The target was anaerobic nitrite reductase Glb1-2 from Lotus japonicus.

Target sequence: MAENTTTIAFTEEQEALVVKSWNAMKKDSAELSFKFFSKILEIAPPAKQLFSFLRDSEVPLDQNPKLKPHAMSVFLMTCESAAQLRKEGKVTVRESNLKKLGATHFKKGVIPEHFEVTKQALLDTIKEAVPELWSLELKDAWAIAHDQLASAIIAEMKPES

Starting minibinder: MKEEFKEFLKSQSPEFKKILREDVESFKNNGESDSDAAIFMSYLSSFLERLGITLDELLEVLQ

The predicted pose of the binder on its target:
Amino acid sequence: MAENTTTIAFTEEQEALVVKSWNAMKKDSAELSFKFFSKILEIAPPAKQLFSFLRDSEVPLDQNPKLKPHAMSVFLMTCESAAQLRKEGKVTVRESNLKKLGATHFKKGVIPEHFEVTKQALLDTIKEAVPELWSLELKDAWAIAHDQLASAIIAEMKPES
Amino acid sequence: MKEEFKEFLKSQSPEFKKILREDVESFKNNGESDSDAAIFMSYLSSFLERLGITLDELLEVLQ
Repeated sequence: MAENTTTIAFTEEQEALVVKSWNAMKKDSAELSFKFFSKILEIAPPAKQLFSFLRDSEVPLDQNPKLKPHAMSVFLMTCESAAQLRKEGKVTVRESNLKKLGATHFKKGVIPEHFEVTKQALLDTIKEAVPELWSLELKDAWAIAHDQLASAIIAEMKPES
Repeated sequence: MKEEFKEFLKSQSPEFKKILREDVESFKNNGESDSDAAIFMSYLSSFLERLGITLDELLEVLQ
């Protein structure tokens, strides 16, 4: 592979695009969190089996009381982490938090390939939320930010002891 | 962003607040109650640290 195809860097322009779009979306976080999680299940229906509140429930997603608060946690952390990403593409999440994230994902049976689903769901959510800001540049910026967070979590996905 | 998040939580339904409060209290007391709660709480705790919100402050907002 040529050297010029794989350097993942987060530029000041990419940071500005992420911050601007996140600031525009923040007021709609509850609805966007729901859309985000719904898209994960649309892209990868077997993901439903990872969560007892989905697996054991027959109500529509929008009527499942556990969905919104749980989806909010993932969506808000992911987006805030992206907005704080440094120029060199390093996550600013503390090491102890990354270890906990890694451990909980590993214990749940998440594998690295699952983060491609969350990436697509996130990008689709952003495209729908702020179509006036959507561009290839914005897509790439959020993809890089997501991949940096995912890589940091994946690096910690191991047995606790 | 801290105050915006607190206002967001205050505007949520009583059921939303109850579920989140129960997860937070379980996490605070003995870690996770089950693998579903644990994974979501690992995201939330990281987010709260970023905003400078303690778990006690969060529980106060969720009353």

Nothing here was measured: every structure and every outcome is a computational prediction.

The first mutant was I19→W + S42→Q. Binder I19 lay against target P65, K66 and P69, while S42 touched target K100, L101 and T104, hydrogen-bonding to the last. The pair was predicted to make binding worse, so the starting design remained the incumbent. W19 lost P69, and Q42 kept the bond to T104 but not the packing. Either larger side chain may have fitted poorly.

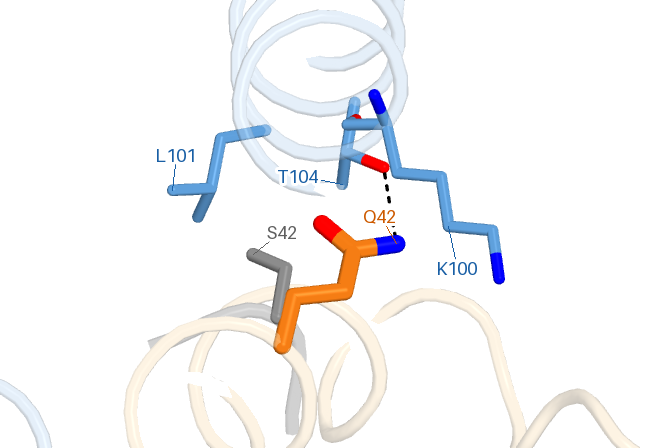
S42→Q beside target K100, L101 and T104, with the old side chain gray, the new one orange and target residues blue. Dashes in these pictures mark polar contacts in a single prediction; the discussion ignores those that don't recur across predictions.

F5→L + D36→A changed a helix 1 contact with target L76 and a helix 3 aspartate that touched target F51, hydrogen-bonded to S52 and formed a salt bridge with K108. Bearing these substitutions, the binder was predicted to bind far less strongly. It could not be placed reliably on the target. Losing the aspartate's polar bonds was a plausible cause, though neither change was tested alone.

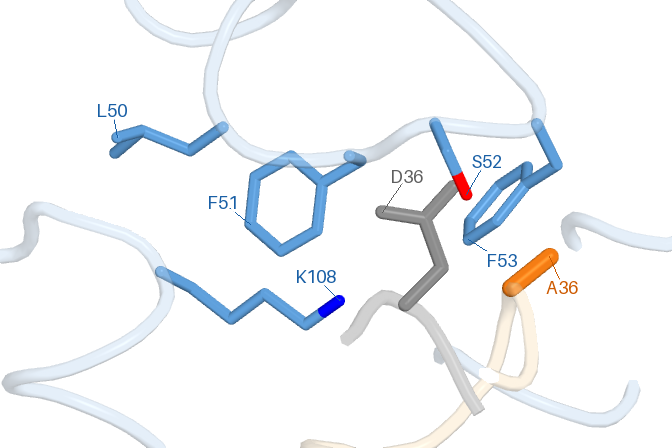
D36→A with target L50, F51, S52, F53 and K108.

L44→N + S46→L altered helix 3, where L44 grazed target M72 and S73, and S46 met target M77 and N97. Judged against the incumbent, the pair conferred greatly diminished predicted binding. N44 hydrogen-bonded to S73 and L46 added target V93 and L101, but helices 1 and 2 lost contacts. A polar residue at 44 may have disturbed the binder's own packing.

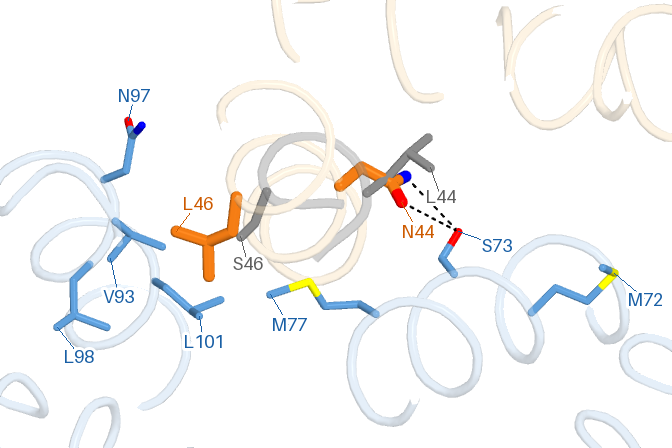
L44→N + S46→L with target M72, S73, M77, V93, N97 and L101.

In F16→L + E32→D + Y43→V, the helix 2 phenylalanine had covered target K68, P69 and M72, and the loop glutamate had paired with target K107. The helix 3 tyrosine had sat among target S73, V74, M77, L101 and H105, hydrogen-bonding to the histidine. What these produced was much weaker computed binding. No dependable complex emerged, perhaps because valine could neither fill the tyrosine's pocket nor supply its bond.

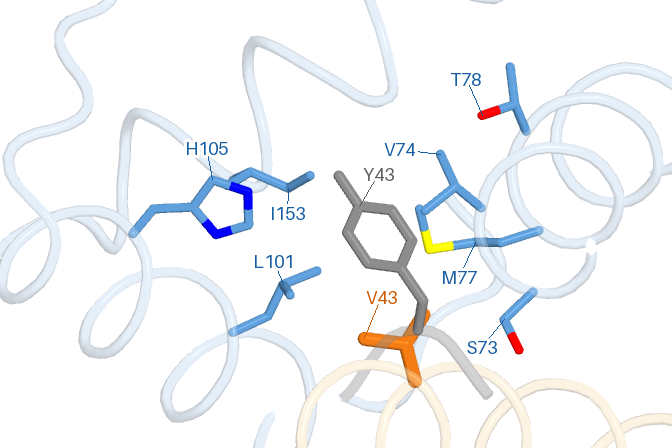
Y43→V among target S73, V74, M77, L101 and H105.

F40→N + S42→F + Y43→M replaced the binder's hydrogen-bond partners for target T104 and H105, along with F40, which touched target F37, F51, F53, H70 and V74. Following these changes, the binder was modelled as binding far less tightly. N40 traded that packing for a hydrogen bond to target S73, F42 lost T104, and M43 lost H105. The largely hydrophobic cleft was probably left underfilled.

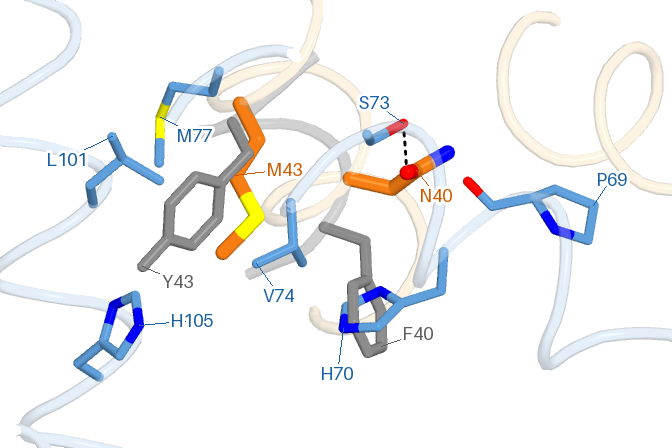
F40→N + Y43→M with target H70, S73, V74, M77, L101 and H105.

F8→W + S35→G changed a helix 1 ring resting on target A30 and M72 and a helix 3 serine hydrogen-bonded to target K108. With both, the binder was expected to bind less tightly. W8 exchanged A30 for target S29, and G35 hardly reached K108. The indole's bulk or glycine's helix-loosening flexibility could have been responsible.

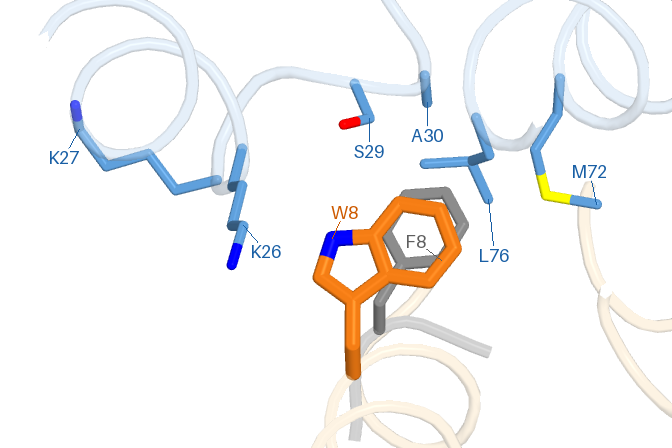
F8→W near target S29, A30, M72 and L76.

Next came D23→M + E32→D + R50→Q. In helix 2, D23 hydrogen-bonded to target H70; E32 paired with target K107; and in helix 3, R50 touched target E80 and Q84 and bonded to T92. The set was predicted to make binding far better, and this mutant became the incumbent. M23 lay on target K66 and P69. D32 formed a salt bridge with target K100 and a backbone hydrogen bond with K107, despite approaching the like-charged E160. Q50 kept E80 and bonded to target S81 and Q84. Added nonpolar packing and better-placed polar groups may both have helped.

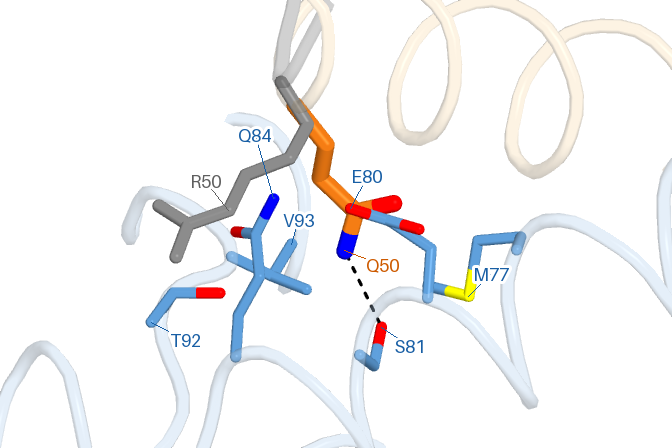
R50→Q with target E80, S81, Q84 and T92.

M1→H + Q12→M + S42→D altered the N-terminal contact with target K26, a loop residue skimming target A30, and the serine on target T104. Bearing these substitutions, the binder bound far less strongly in the prediction. H1 and M12 made only marginal contact, and D42 kept the T104 bond without the packing. Every replacement for binder S42 had lost that packing, suggesting a site suited to a small side chain.

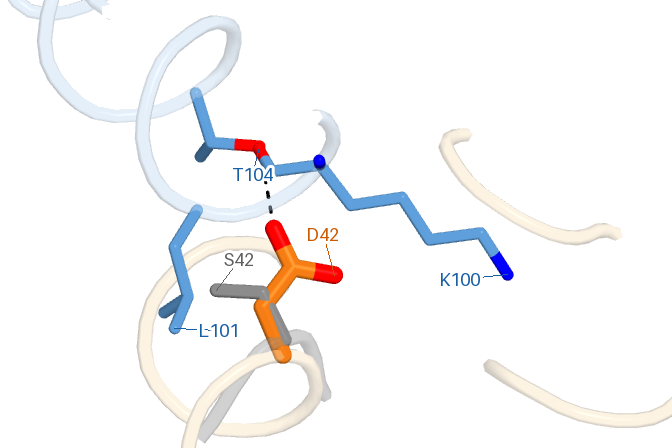
S42→D beside target K100, L101 and T104.

F16→Q + Y43→F + L51→K changed the ring over target K68, P69 and M72, the tyrosine bonded to target H105, and a helix 3 leucine against target E80. Relative to the incumbent, they conferred sharply diminished predicted binding. K51 gained a salt bridge with E80, but Q16 left its patch for target A30, and F43 kept its packing without the hydrogen bond. The missing ring at 16 or hydroxyl at 43 likely outweighed the new charge pair.

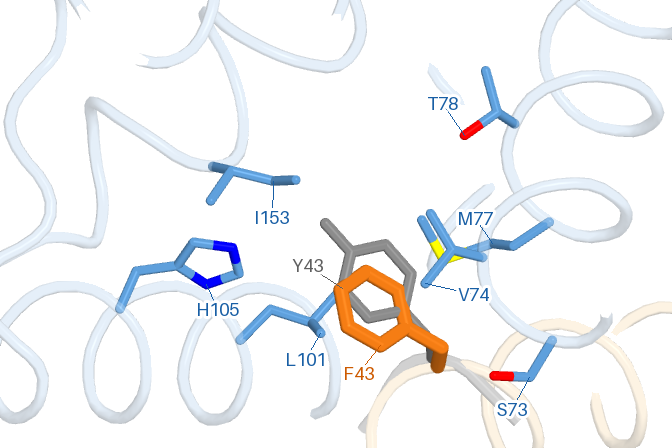
Y43→F among target S73, V74, M77, L101 and H105.

D36→P + F47→A + Q50→K spanned helix 3. D36 had bonded to target S52 and K108, F47 had covered target L76, M77 and E80, and Q50 had bonded to target S81 and Q84. The computed result was much weaker binding, with no trustworthy placement of the binder. Proline may have strained the helix while removing polar bonds, and alanine offered little hydrophobic surface.

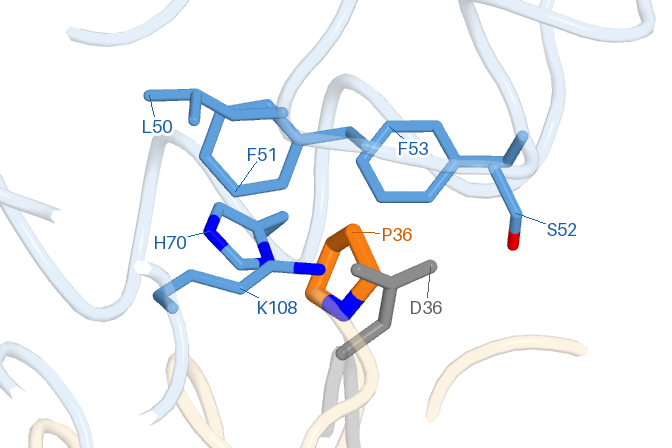
D36→P, with the mutant laid onto the incumbent's pose, near target F51, S52, F53 and K108.

S33→K + S35→P + S46→V replaced three serines: one in a loop with no steady partner, one bonded to target K108, and one against target M77 and N97. Afterwards, the binder was predicted to bind about as tightly as the incumbent, which stayed. K33 found no stable contact, P35 leaned on target K107 and K108, and V46 added target V93 and L101. The extra packing may simply have offset the lost bond.

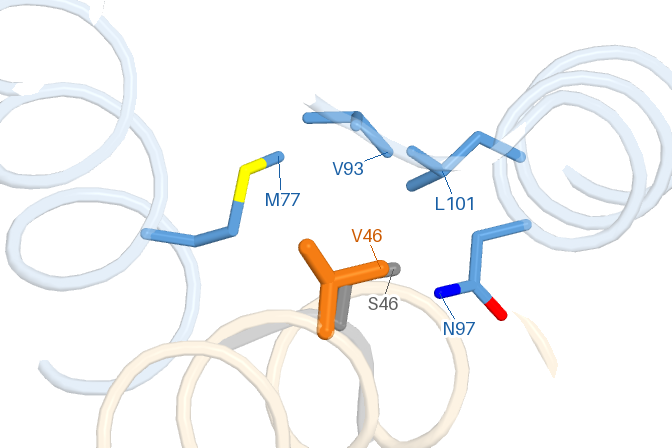
S46→V with target M77, V93, N97 and L101.

F5→Y + F16→T + Y43→W exchanged the rings facing target L76, the target's K68/P69/M72 patch and its H105 pocket, respectively. With these, the binder was expected to bind less tightly. Y5 hydrogen-bonded to target W22 and E80, and W43 kept the H105 bond while reaching target I153, but T16 only brushed its patch. Uncovering that patch or crowding the pocket may have cost more than the new contacts returned.

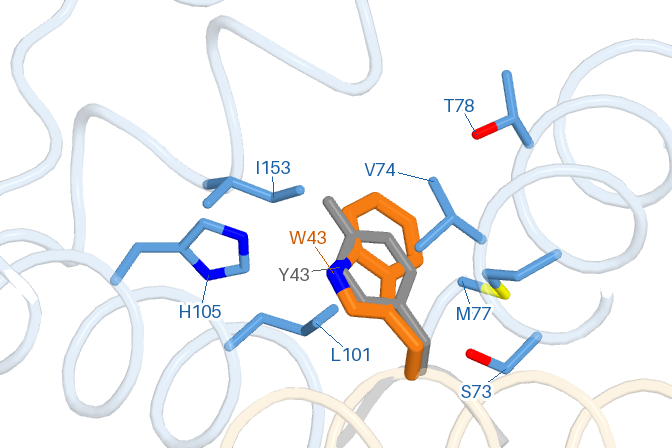
Y43→W among target V74, M77, L101, H105 and I153.

L9→F + I39→F enlarged a helix 1 leucine with no steady contact in the incumbent and a helix 3 isoleucine against target T104 and H105. The pair was predicted to make binding better and was carried forward. F9 reached target L76, F39 added target F51 and K108, and binder F5 shifted from L76 to target W22 and K26. The rings probably filled space that the smaller side chains had left open.

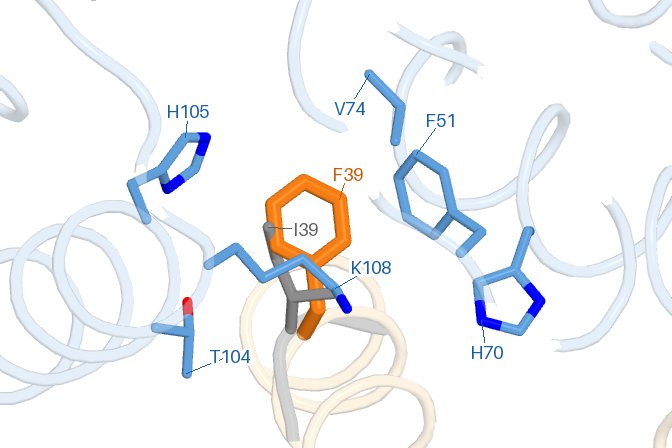
I39→F with target F51, T104, H105 and K108.

F9→I + Y43→W + E49→W changed the new contact with target L76, the pocket tyrosine, and a helix 3 glutamate that paired with target R94 and hydrogen-bonded to N97. Bearing all three, the binder was modelled as binding less strongly. I9 lost L76, W43 extended to target L149 and I153, and W49 rested on target V93 and R94 without polar bonds. The lost L76 packing may have mattered, and tryptophan at 43 again added contacts without an overall gain.

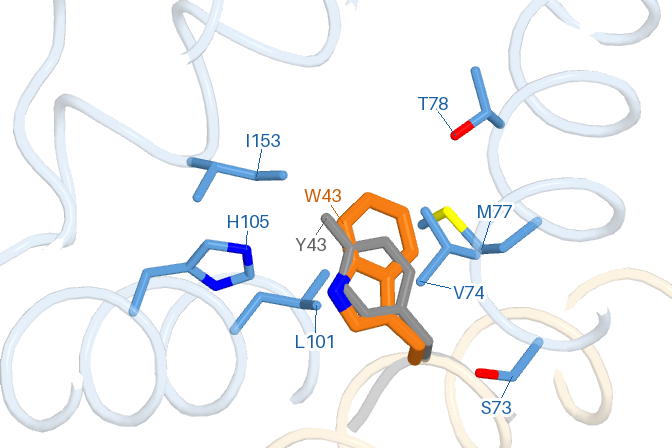
Y43→W with target S73, M77, L101, H105 and I153.

In F9→H + I19→L + F47→Y, the old residues touched target L76, target P65, and target L76, M77 and E80, respectively. Judged against the incumbent, the set conferred diminished predicted binding. H9 held no steady contact, L19 moved to target A30, K68, P69 and M72, and Y47 kept the same neighbours. Binder F5 and F8 also lost contacts, suggesting that helix 1 had become less well seated.

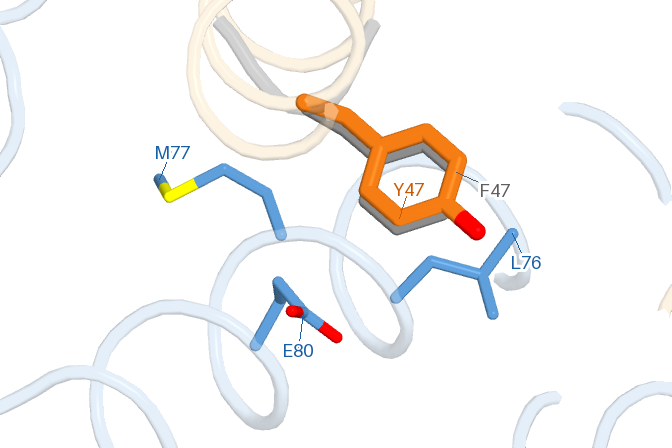
F47→Y against target L76, M77 and E80.

F5→Q + F8→L + E49→A removed the ring on target W22 and K26, the ring on target S29, A30 and M72, and the charge paired with target R94. What this produced was essentially unaltered predicted binding, and the incumbent stayed. Q5 made only glancing contact, L8 met target M72 and L76, and A49 still touched R94. These positions seemed tolerant, although new helix 2 contacts may have compensated.

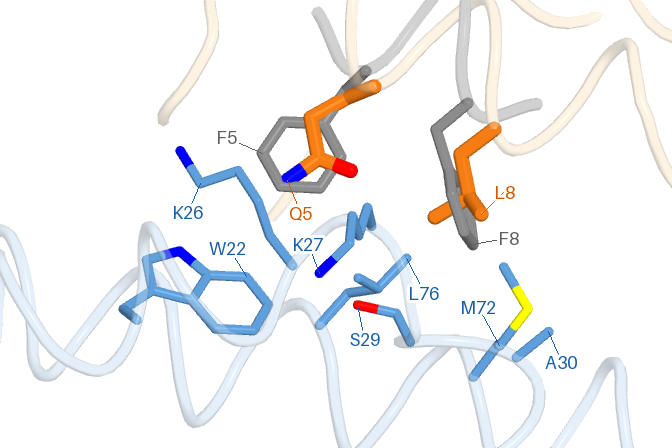
F5→Q + F8→L near target W22, K26, S29, A30, M72 and L76.

I19→T + L20→M + F27→Y lay in helix 2, where I19 touched target P65, L20 grazed target P69, and F27 had no steady partner. Following these substitutions, the binder was predicted to bind more tightly and became the incumbent. T19 met target K66 and P69, M20 settled on P69, and Y27 skimmed target K100. Binder M23 also gained target H70. Closer seating of helix 2 was a likely reason, with no single substitution isolated.

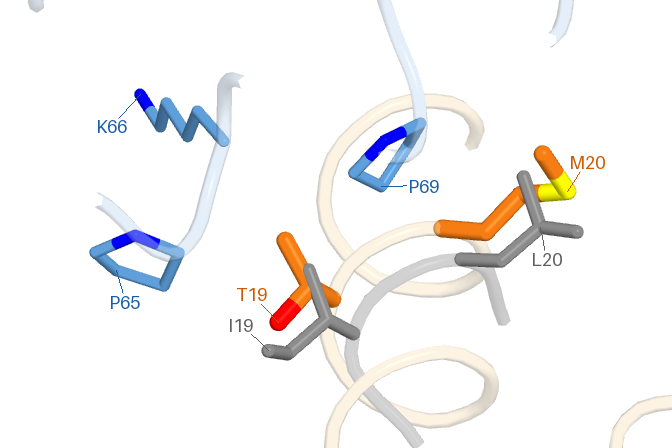
I19→T + L20→M beside target P65, K66 and P69.

M1→D + E4→Y changed two residues near target K26, which M1 brushed and E4, in helix 1, held in a salt bridge. With the pair, the binder was expected to bind about as tightly, and neither was kept. D1 stayed peripheral, while Y4 lay along K26 and hydrogen-bonded to the backbone of target K27, apparently an even trade.

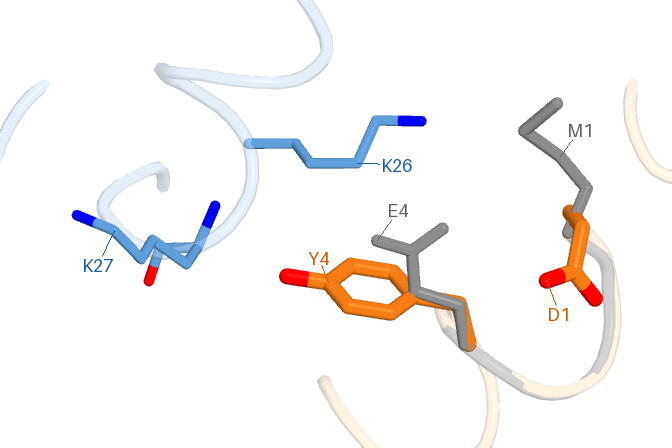
M1→D + E4→Y beside target K26 and K27.

S33→R + S35→P replaced a loop serine grazing target K107 and the serine bonded to target K108. The pair made no appreciable difference to predicted binding and was not kept. Both new residues touched the target only lightly, suggesting that the hydrogen bond from binder S35 was dispensable.

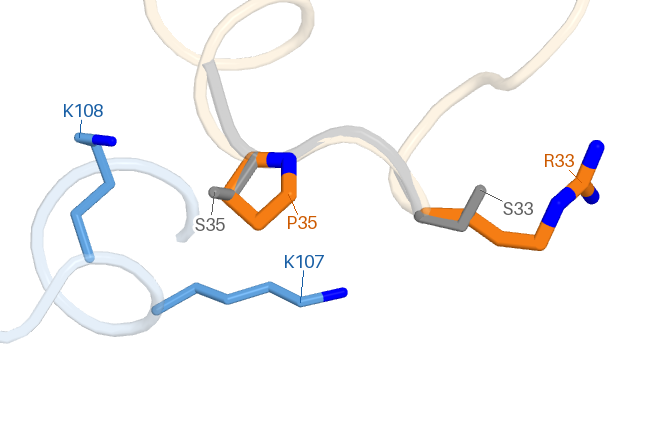
S33→R + S35→P beside target K107 and K108.

The best design carried L9→F + I19→T + L20→M + D23→M + F27→Y + E32→D + I39→F + R50→Q. It was predicted to bind far better than the start, with a confidently modelled interface.

Final sequence: MKEEFKEFFKSQSPEFKKTMREMVESYKNNGDSDSDAAFFMSYLSSFLEQLGITLDELLEVLQ

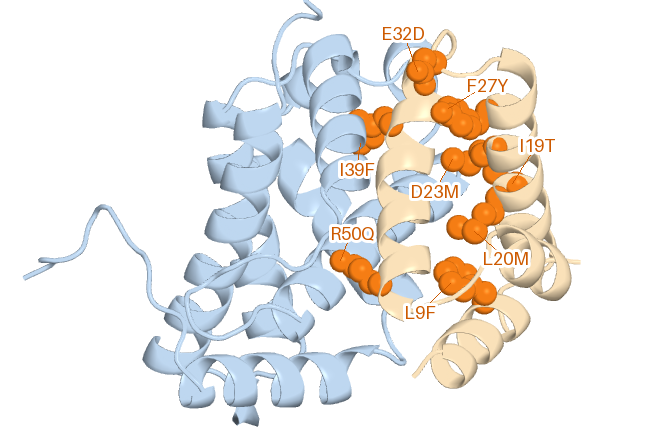
The final complex, with the target pale blue, the binder pale orange and side chains that differ from the start as orange spheres.

The predictions favored an interface carried by binder helix 3, although substitutions always came in groups, so each position's role remained an inference. Aromatic F39, F40, Y43 and F47 covered the target cleft around F51, H70, M77 and H105, with the Y43 hydroxyl bonded to H105. Polar residues flanked them: D36 for target S52 and K108, a small S42 for target T104, and Q50 for target S81 and Q84. The favored helix 2 placed F16, T19, M20 and M23 around target P69, and helix 1 put phenylalanine at 9 against target L76.

Binder positions 1, 4, 5, 8, 33, 35, 46 and 49 accepted some substitutions with little net predicted effect. By contrast, every mutant that replaced binder F9, F16, D36, F40, S42, Y43, L44 or F47 fared worse. The predictions thus favored keeping those residues, and argued against trading well-packed rings for small or polar side chains, or adding bulk at 42 and 43.